# Single-substitution variants of a minibinder against dTDP-4-dehydrorhamnose reductase

The target is dTDP-4-dehydrorhamnose reductase from Gammaproteobacteria; the sequence used may be one domain of it.

Target sequence: MRILLTGKNGQLGRCFQDAVAGSKHELFAFDSTELNIASAQQVTAIFAEVKPDIVVNAAAYTAVDKAETESEMAHAVNEAGVKHLAQAAESLGIPVIHVSTDYVFDGLAVEPYKPSDQTAPQGVYGASKLAGEQALAQVATRYLVLRTAWVFSEYGNNFVKTMLRLATERNALSVVADQYGCPTYAGDLAKAILALCDQYEQTGELAWGVHHYCGDLPTSWHGFARTIFAKGLKHGAIDKIPQLTAISTDQYPTPAKRPEYSVLNTDTLAELGVQASNWLMALDRVMNKLQGNAK

Starting binder, 76 residues: MERILEKFADNFDELMNMTDEELKEFFKEQIEELDEEEREDFRKHFKKAMGDKEADMENIMDFLITILIIMEMDRQ

The two are predicted to dock like this:
């Protein structure tokens, strides 16, 4: 199939390019300088040129804290941009796979969030992403929304690379211990999306609607940091584990509110044969790529 | 504090790629730009997070880097 990918330079976009390499699919990948989804004109022109069989949208305004003072820009990309993709895809009769966020929830649950659970975003980023999901659902007849959380990879900037870098410069670090979620390897998310593309090619159908994809083991950010340091030492990415202090969310100011609970239920994708990310094993693979492979 | 947090949000990608020495210079510049009311607000937040620790540059680095780590945690 001819796959159109937006957001090619992000963590997922780069992992998806790796996953599609050597597959039977033909990938047409664009970054925001080549295709700004906030421009209906650019979307229309690129869809007419490429004539894709399926759209994978990994493009987003992702600056969670900056969104609090840039609501118009966040919505231009995360709502209007998704609507443009939905309109262009519907005009070609092709599906959209769109990546969304745990920030659509209020963070007050005590059980893993189901795709059918009530949304209540607490900030601009979450509100803009939810608005995009709604715009997609209003326009497209064939779509998947994949909500994810706590994304990491060997690419770009992320919490894993930040922890490893700070461990080389500092003897002590403080990380919140009262926020829970499941780390998600972008490479596993990319393979999940590719598997969905394969199912669509084989059958012409998918389980349209909203699904969740994330890591398979809940932890706190503090717990995640401890695991990063242990594996970093094991793989030689760091020489010494810094003293790690557990702190609470209310001790430190931030522009955007962070959810206390972000664990997503992934059962609806598991029922389709798409397993949650084994992020402990994925973290070993990421460490190898960062340390041993000079990248 | 609000002015510093806006600068963090506006320059986040650059800040997360800085060395400790580069961050130290950036933080010094941001603190120097604060007026008296803003400095009092900064001191209030510092005390809430750091307790009775001295507001020396080492402890200010710890405080502000912790904020940057929290801001990194949910970047998509």
């Amino acid at each position: 199939m001819r796959i159109l990918l937006t957001g090619k330079n992000g963590q997922l976009g780069r992992c998806f390019q790796d996953a599609v390499a050597g597959s039977k699919h033909e990938l047409f990948a664009f970054d925001s300088t080549e295709l700004n989804i906030a421009s209906a004109q650019q979307v229309t022109a690129i869809f007419a040129e490429v004539k894709p069989d399926i759209v994978v949208n990994a493009a987003a305004y992702t600056a969670v804290d900056k969104a609090e003072t840039e609501s118009e820009m966040a919505h231009a990309v995360n709502e209007a941009g998704v609507k443009h993709l939905a309109q262009a895809a519907e005009s070609l009769g092709i599906p959209v796979i769109h990546v969304s966020t745990d920030y659509v929830f209020d963070g007050l649950a005590v059980e893993p969030y189901k795709p059918s659970d009530q949304t209540a975003p607490q900030g601009v980023y979450g509100a803009s992403k939810l608005a995009g999901e709604q715009a997609l659902a209003q326009v497209a007849t064939r779509y998947l929304v994949l909500r994810t959380a706590w994304v990491f990879s060997e690419y770009g900037n992320n919490f894993v690379k930040t922890m490893l870098r700070l461990a080389t410069e500092r003897n002590a670090l403080s990380v919140v211990a009262d926020q829970y979620g499941c780390p998600t390897y972008a490479g596993d998310l990319a393979k999940a999306i590719l598997a969905l593309c394969d199912q669509y090619e084989q059958t012409g159908e998918l389980a349209w609607g909203v699904h969740h994809y994330c890591g398979d083991l809940p932890t706190s950010w503090h717990g995640f940091a401890r695991t990063i340091f242990a594996k970093g030492l094991k793989h030689g990415a760091i020489d010494k584990i810094p003293q790690l202090t557990a702190i609470s969310t209310d001790q430190y100011p931030t522009p955007a509110k962070r959810p206390e609970y972000s664990v997503l239920n992934t059962d609806t994708l598991a029922e389709l044969g798409v397993q949650a990310s084994n992020w402990l094993m994925a973290l070993d693979r990421v460490m190898n790529k960062l340390q041993g492979n000079a990248k | 504090m609000e002015r510093i947090l806006e600068k963090f949000a506006d320059n986040f990608d650059e800040l997360m790629n800085m060395t400790d020495e580069e961050l130290k210079e950036f933080f010094k510049e941001q603190i120097e730009e604060l007026d008296e009311e803003e400095r009092e607000d900064f001191r209030k937040h510092f005390k809430k997070a750091m307790g009775d620790k001295e507001a020396d540059m080492e402890n200010i680095m710890d405080f502000l880097i912790t904020i940057l780590i929290i801001m990194e945690m949910d970047r998509q």

Every structure here is a computed model, and every change in binding is a model's estimate from those predicted interfaces; nothing has been measured.

## 1. F63Y

The first variant changes the starting design at Phe63, in the binder's helix 4. The phenylalanine ring packs against the target's Tyr252 and Pro253. The substitution keeps an aromatic ring and adds a hydroxyl group.

The F63Y change is predicted to be neutral for binding, and the starting design remains the best design so far. In the model, Tyr63 still packs on the target's Tyr252 but no longer on Pro253, while the binder's Ala49 gains contact with the target's Gln251. The retained aromatic ring probably accounts for the small effect.

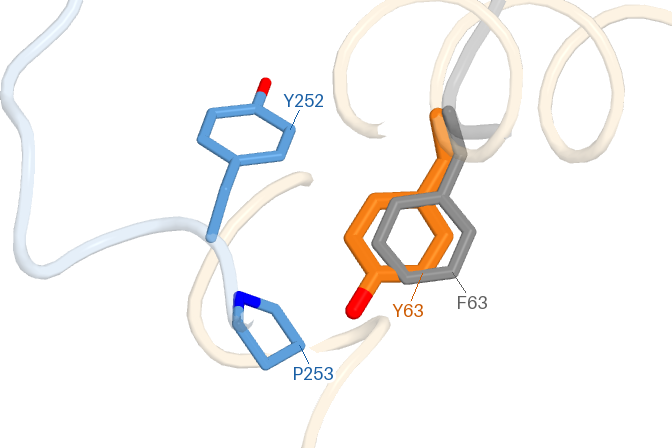
Close-up of F63Y, with the old side chain in gray, the new one in orange and the target's Tyr252 and Pro253 in blue. Here and below, any dashes link polar atoms that lie close in one sampled model; the discussion ignores those that don't recur across predictions.

## 2. M73G

Met73 lies near the end of the binder's helix 4, where its long, flexible side chain packs on the target's Phe159, Val176 and Trp221. The substitution to glycine removes that side chain entirely.

Carrying M73G, the binder is probably a stronger one than the best design so far, by the model's estimate, and the substitution is carried forward. Gly73 keeps only marginal contact with the target's Phe159 and Trp221. Nearby, the binder's Gln76 gains packing on the target's Tyr103 and a hydrogen bond to Tyr125. These new polar contacts may help repay the lost hydrophobic ones, though the contacts alone do not fully explain the gain.

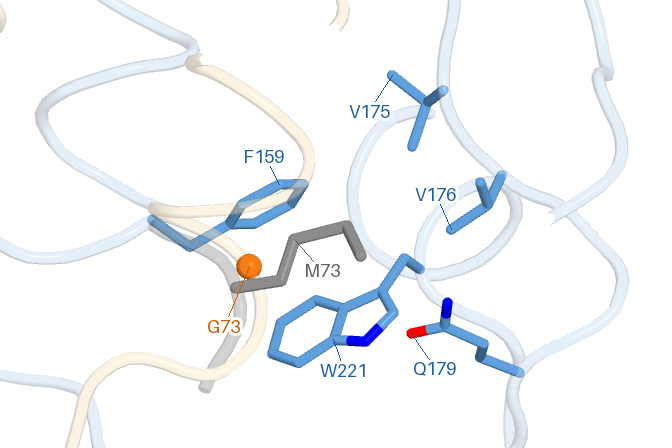
Close-up of M73G, with the target's Phe159, Val175, Val176, Gln179 and Trp221.

## 3. Q76F

Gln76 is the binder's last residue, in the loop after helix 4. It packs on the target's Thr62, Tyr103 and Tyr125 and hydrogen-bonds to Thr101 and Tyr125. Phenylalanine replaces this polar side chain with an aromatic, hydrophobic one.

Consider Q76F as modelled: it tends to leave binding alone, and the best design so far is unchanged. Phe76 packs on a different set of target residues, Leu12, Thr62, Val99, Thr148 and Val151, and the glutamine's hydrogen bonds are gone. The binder's Asp74 also exchanges a hydrogen bond to the target's Tyr103 for contacts with Trp150. A likely reading is that hydrophobic packing gained and polar contacts lost roughly cancel.

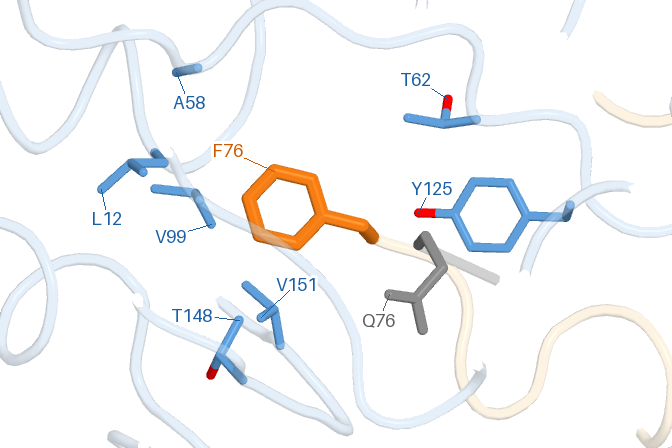
Close-up of Q76F, with the target's Leu12, Ala58, Thr62, Val99, Tyr125, Thr148 and Val151.

## 4. L23R

Leu23 sits in the binder's helix 2 and makes no steady contact with the target. The substitution puts a long, positively charged side chain in its place.

The modelled affinity flag for L23R points up, and the variant becomes the best design so far. Arg23 forms a salt bridge with the target's Glu169. Elsewhere, the binder's Glu72 swaps a hydrogen bond to the backbone of the target's Phe159 for one to Thr162, and the binder's Met18 loses a backbone hydrogen bond to Arg165. The new pairing of opposite charges, where leucine offered nothing, is the likeliest source of the gain.

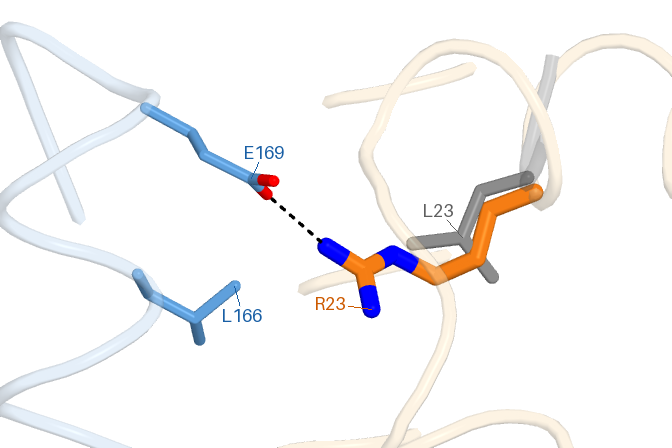
Close-up of L23R, with the target's Leu166 and Glu169.

## 5. I70M

Ile70, in the binder's helix 4, packs on the target's Val176, Tyr252 and Thr254. Methionine is also hydrophobic, but longer and unbranched.

Against the best design so far, I70M likely ties on binding in the model's estimate, and it is not carried forward. Met70 keeps the target's Tyr252 and Thr254 but gives up Val176. The binder's Gln76 also loses its packing on the target's Val64 and its hydrogen bond to Tyr125. Preserved hydrophobic character probably limits the cost of these losses.

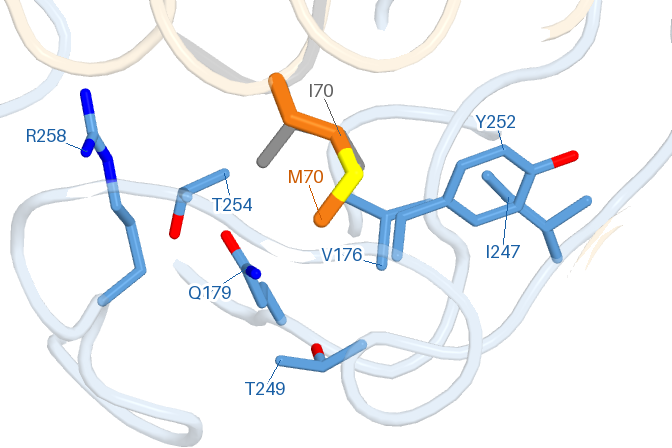
Close-up of I70M, with the target's Val176, Gln179, Ile247, Thr249, Tyr252, Thr254 and Arg258.

## 6. A49G

Ala49 lies in the binder's helix 3, its small methyl group against the target's Tyr252. Glycine takes that methyl group away.

Frankly, the A49G mutant looks like a wash in the predictions, and the best design so far stands. The packing on the target's Tyr252 disappears, but the backbone of Gly49 forms hydrogen bonds with the target's Gln251 and Tyr252. The binder's Asp74 also comes near the target's Asp102, which carries the same charge. The new backbone hydrogen bonds may offset the lost methyl contact.

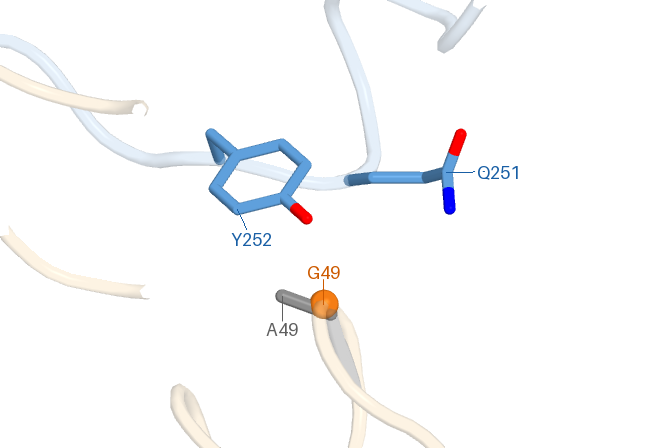
Close-up of A49G, with the target's Gln251 and Tyr252.

## 7. T19N

Thr19 is in the loop leading into the binder's helix 2 and has only slight contact with the target's Glu169. Asparagine is likewise polar and uncharged.

The T19N change is predicted to be neutral for binding, so the best design so far is retained. Asn19 touches the target's Glu169 as lightly as threonine does, although the neighboring Asp20 of the binder loses its packing on that same residue. A side chain with so little contact probably has little influence.

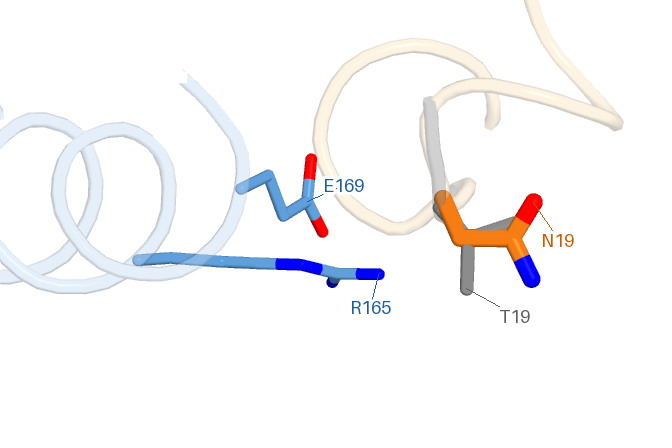
Close-up of T19N, with the target's Arg165 and Glu169.

## 8. Q76F

The same substitution at the binder's last residue is now tried with Arg23 in place. Here Gln76 packs on the target's Thr62, Val64, Tyr103 and Tyr125 and hydrogen-bonds to Thr101 and Tyr125.

Carrying Q76F, the binder is probably no different from the best design so far, according to the model, and glutamine stays. Phe76 packs on the target's Val99 and Val151. The binder's Asp74 loses its hydrogen bond to the target's Tyr103 and its salt bridge with Arg258, gains packing on Trp150, and approaches the like-charged Asp102. As before, hydrophobic contact appears to substitute for polar contact without a net benefit.

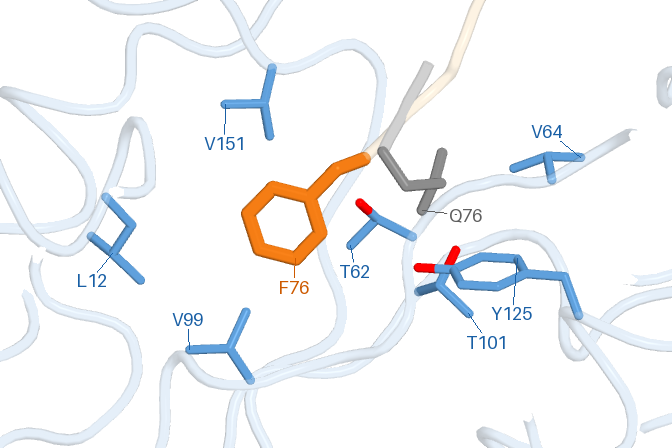
Close-up of Q76F in the L23R background, with the target's Leu12, Thr62, Val64, Val99, Thr101, Tyr125 and Val151.

## 9. T66Y

Thr66, in the binder's helix 4, packs on the target's Ser174 and Tyr252. Tyrosine is much larger and aromatic.

Consider T66Y, which the model expects to worsen binding; the best design so far is kept. Tyr66 holds both earlier contacts and adds the target's Leu173. At a distance, however, the binder's Met16 loses the target's Thr162, and Asp20 loses both its packing on Glu169 and its backbone hydrogen bond to that residue. The added bulk may shift the binder enough to cost contacts elsewhere.

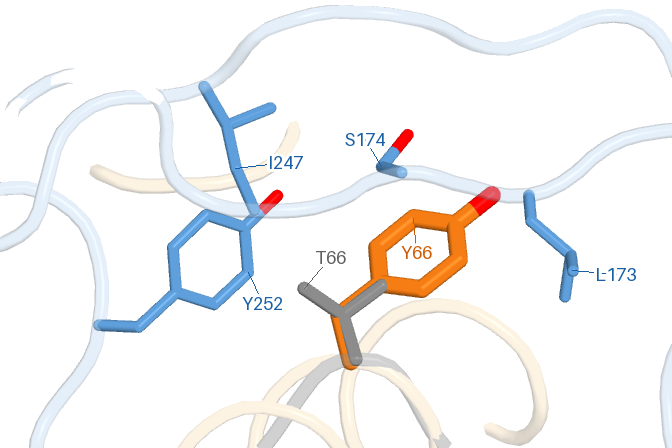
Close-up of T66Y, with the target's Leu173, Ser174, Ile247 and Tyr252.

## 10. I67M

Ile67, in the binder's helix 4, packs on the target's Tyr252 and Pro253. Methionine replaces a branched hydrophobic side chain with a flexible, unbranched one.

The modelled affinity flag for I67M is sharply down, and the substitution is dropped. Met67 still packs on the target's Tyr252 and Pro253. The binder's Met1 loses Pro253, Met71 loses Pro255, and Glu72 exchanges its hydrogen bond to Thr162 for ones to the backbone of Asn158 and Phe159. These modest changes do not explain so large a predicted loss.

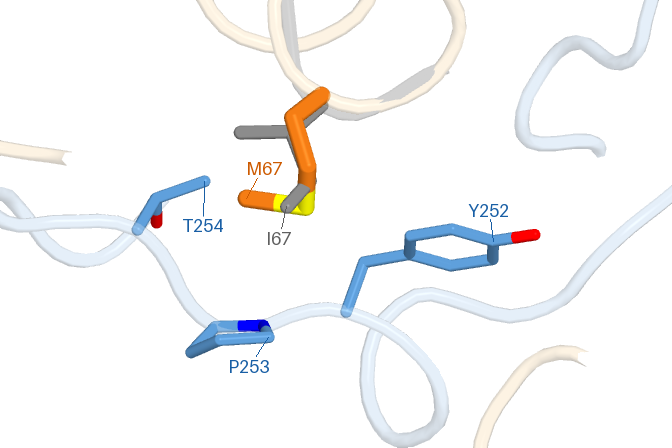
Close-up of I67M, with the target's Tyr252, Pro253 and Thr254.

## 11. D74G

Asp74, near the end of the binder's helix 4, makes a salt bridge with the target's Arg258, packs on it, and both packs on and hydrogen-bonds to Tyr103. Glycine removes the charge and the side chain together.

Against the best design so far, D74G likely wins on binding by the model's estimate, and it is carried forward. Gly74 keeps a hydrogen bond to the target's Tyr103 through its backbone, while the binder's Gln76 loses packing on Thr62. The lost salt bridge would suggest the opposite result, so the contacts do not account for it. Relief from the nearby negative charge of the target's Asp102 is one possible contribution.

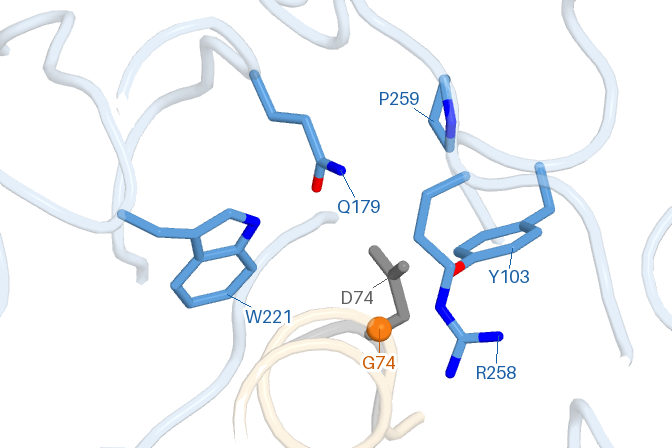
Close-up of D74G, with the target's Tyr103, Gln179, Trp221, Arg258 and Pro259.

## 12. I67Y

Position 67 is tried again, now in the D74G background. Ile67 packs on the target's Tyr252 and Pro253 as before, and tyrosine brings a large aromatic ring with a hydroxyl group.

To be candid, the I67Y mutant looks like a step backward in the predictions, and isoleucine stays. Tyr67 keeps both contacts, adds the target's Thr254, and hydrogen-bonds to the backbone of Pro253. Meanwhile the binder's Met1 loses Pro253, and Leu5 loses Pro253 and Thr254. The larger side chain may displace these hydrophobic neighbors.

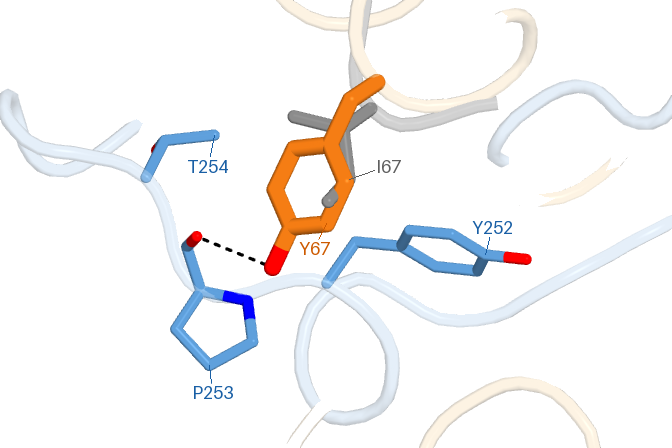
Close-up of I67Y, with the target's Tyr252, Pro253 and Thr254.

## 13. I70W

Ile70 again packs on the target's Val176, Tyr252 and Thr254. Tryptophan is far bulkier and can also form a hydrogen bond.

The I70W change is predicted to hurt binding, and the best design so far is unchanged. Trp70 retains all three contacts, adds the target's Gln179 and Thr249, and hydrogen-bonds to Gln179. More contact does not bring a better prediction here; the cost of fitting so large a side chain is a plausible reason, though the contacts do not show it.

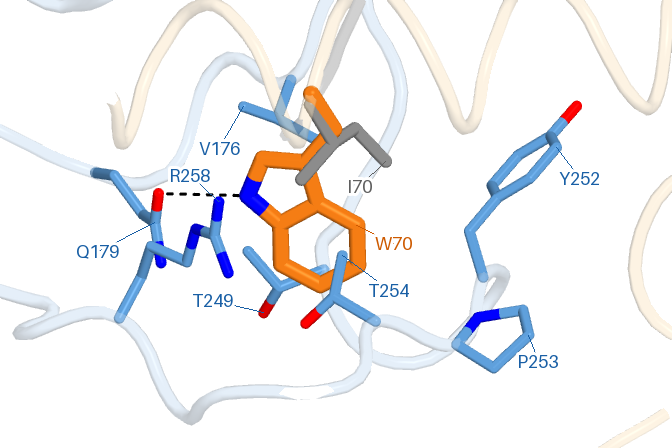
Close-up of I70W, with the target's Val176, Gln179, Thr249, Tyr252, Pro253, Thr254 and Arg258.

## 14. T19K

Thr19, in the loop before the binder's helix 2, still only grazes the target's Glu169. Lysine introduces a positive charge near that negative residue.

Carrying T19K, the binder is probably no different from the best design so far, in the model's view, and threonine remains. Lys19 also makes only slight contact with the target's Glu169, and no salt bridge appears. Without a settled charge pairing, the added lysine probably has little to contribute.

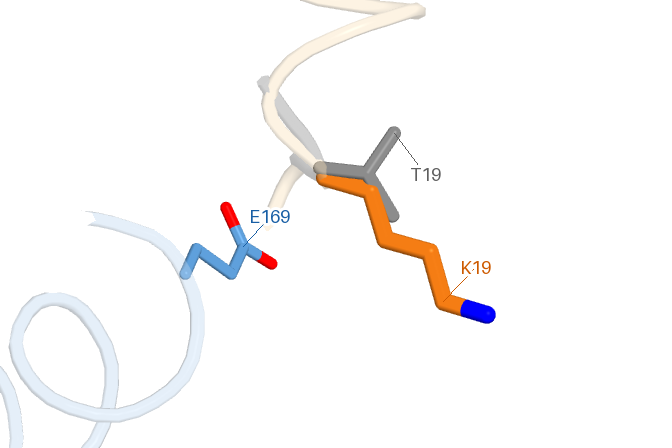
Close-up of T19K, with the target's Glu169.

## 15. A49P

Ala49, in the binder's helix 3, packs on the target's Tyr252. Proline is still small, but its ring restricts the backbone.

Consider A49P, which is predicted to worsen binding by a large margin; it is not carried forward. Pro49 has no steady contact with the target. The neighboring Lys48 of the binder loses its hydrogen bond to the backbone of the target's Asp250, and Asp20 loses its backbone hydrogen bond to Glu169. Proline fits poorly within helices, so a disturbed helix 3 is the likely cause.

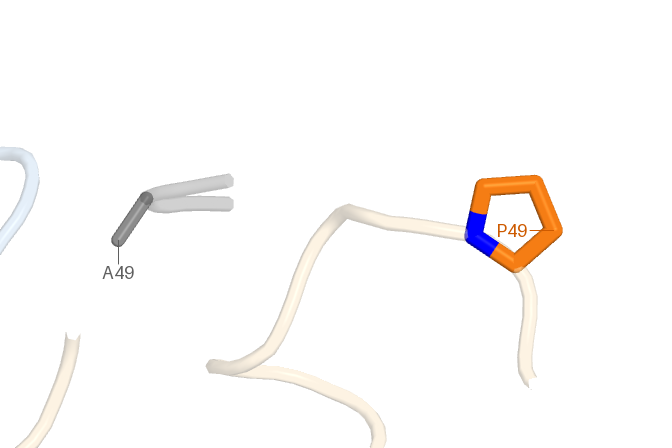
Close-up of A49P, with the old binder laid onto the new pose and no target residue close enough to be drawn.

## 16. I65K

Ile65, in the binder's helix 4, packs on the target's Arg170. Lysine exchanges a hydrophobic side chain for a positively charged one.

The computed affinity flag for I65K is down, and isoleucine is kept. Lys65 still packs on the target's Arg170, but now sets like charges close together. The binder's Met16 also loses Thr162, and Asp20 loses its packing and backbone hydrogen bond at Glu169. Repulsion between the two positive charges is the simplest explanation.

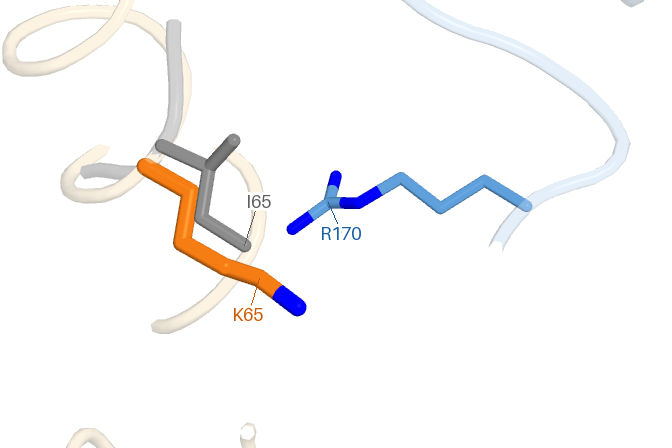
Close-up of I65K, with the target's Arg170.

## 17. K48F

Lys48, in the binder's helix 3, hydrogen-bonds to the backbone of the target's Asp250. Phenylalanine removes the charge and offers an aromatic ring instead.

Against the best design so far, K48F likely ties on binding in the model, so lysine stays. Phe48 loses that hydrogen bond and packs on the target's Gln251. One contact seems to stand in for the other.

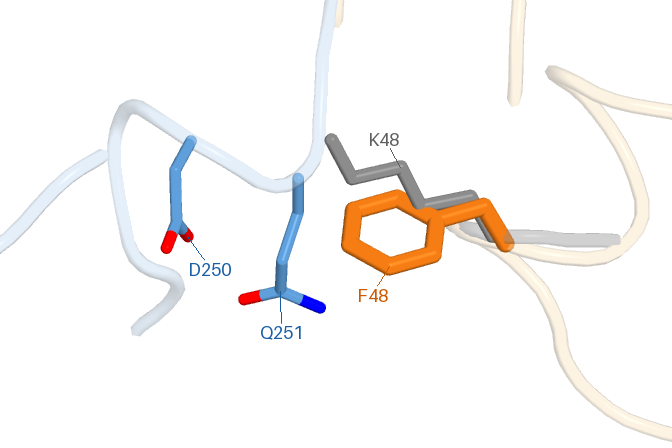
Close-up of K48F, with the target's Asp250 and Gln251.

## Overall best design

The best design overall carries M73G + L23R + D74G, and it is predicted to bind far better than the starting design.

Final binder: MERILEKFADNFDELMNMTDEERKEFFKEQIEELDEEEREDFRKHFKKAMGDKEADMENIMDFLITILIIMEGGRQ

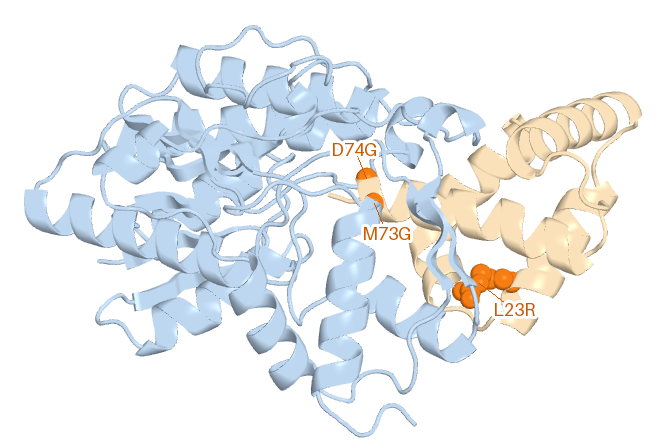
The whole final complex, with the target in pale blue, the binder in pale orange and the side chains that differ from the start as orange spheres.

## What this target wants from a binder

The predictions favor a hydrophobic face on helix 4 against the target's Tyr252 and Pro253. Position 67 is the most demanding: isoleucine outranks both methionine and tyrosine. Position 70 accepts isoleucine or methionine but not tryptophan, position 66 prefers threonine to tyrosine, and position 63 accepts either phenylalanine or tyrosine. Extra bulk on this face is best avoided, even when it adds contacts.

Around the target's Glu169 and Arg170, charge matters. Arginine at position 23 is favored opposite Glu169, whereas lysine at position 19 gains nothing, so a positive charge must be well placed to help. Near Arg170, position 65 favors isoleucine over lysine. The binder's Asp20 and Asp62 pair with Arg170 in the final model, but neither is tested by substitution.

On helix 3, position 49 needs a small residue that suits a helix: alanine and glycine rank alike, while proline is strongly disfavored. Position 48 tolerates lysine or phenylalanine.

At the end of helix 4, glycine is favored at positions 73 and 74, for reasons the contacts leave partly open. The last residue, position 76, can be glutamine or phenylalanine with little predicted difference. The broader lesson is that a substitution is best judged by what the whole interface keeps, not by the number of contacts the new side chain makes.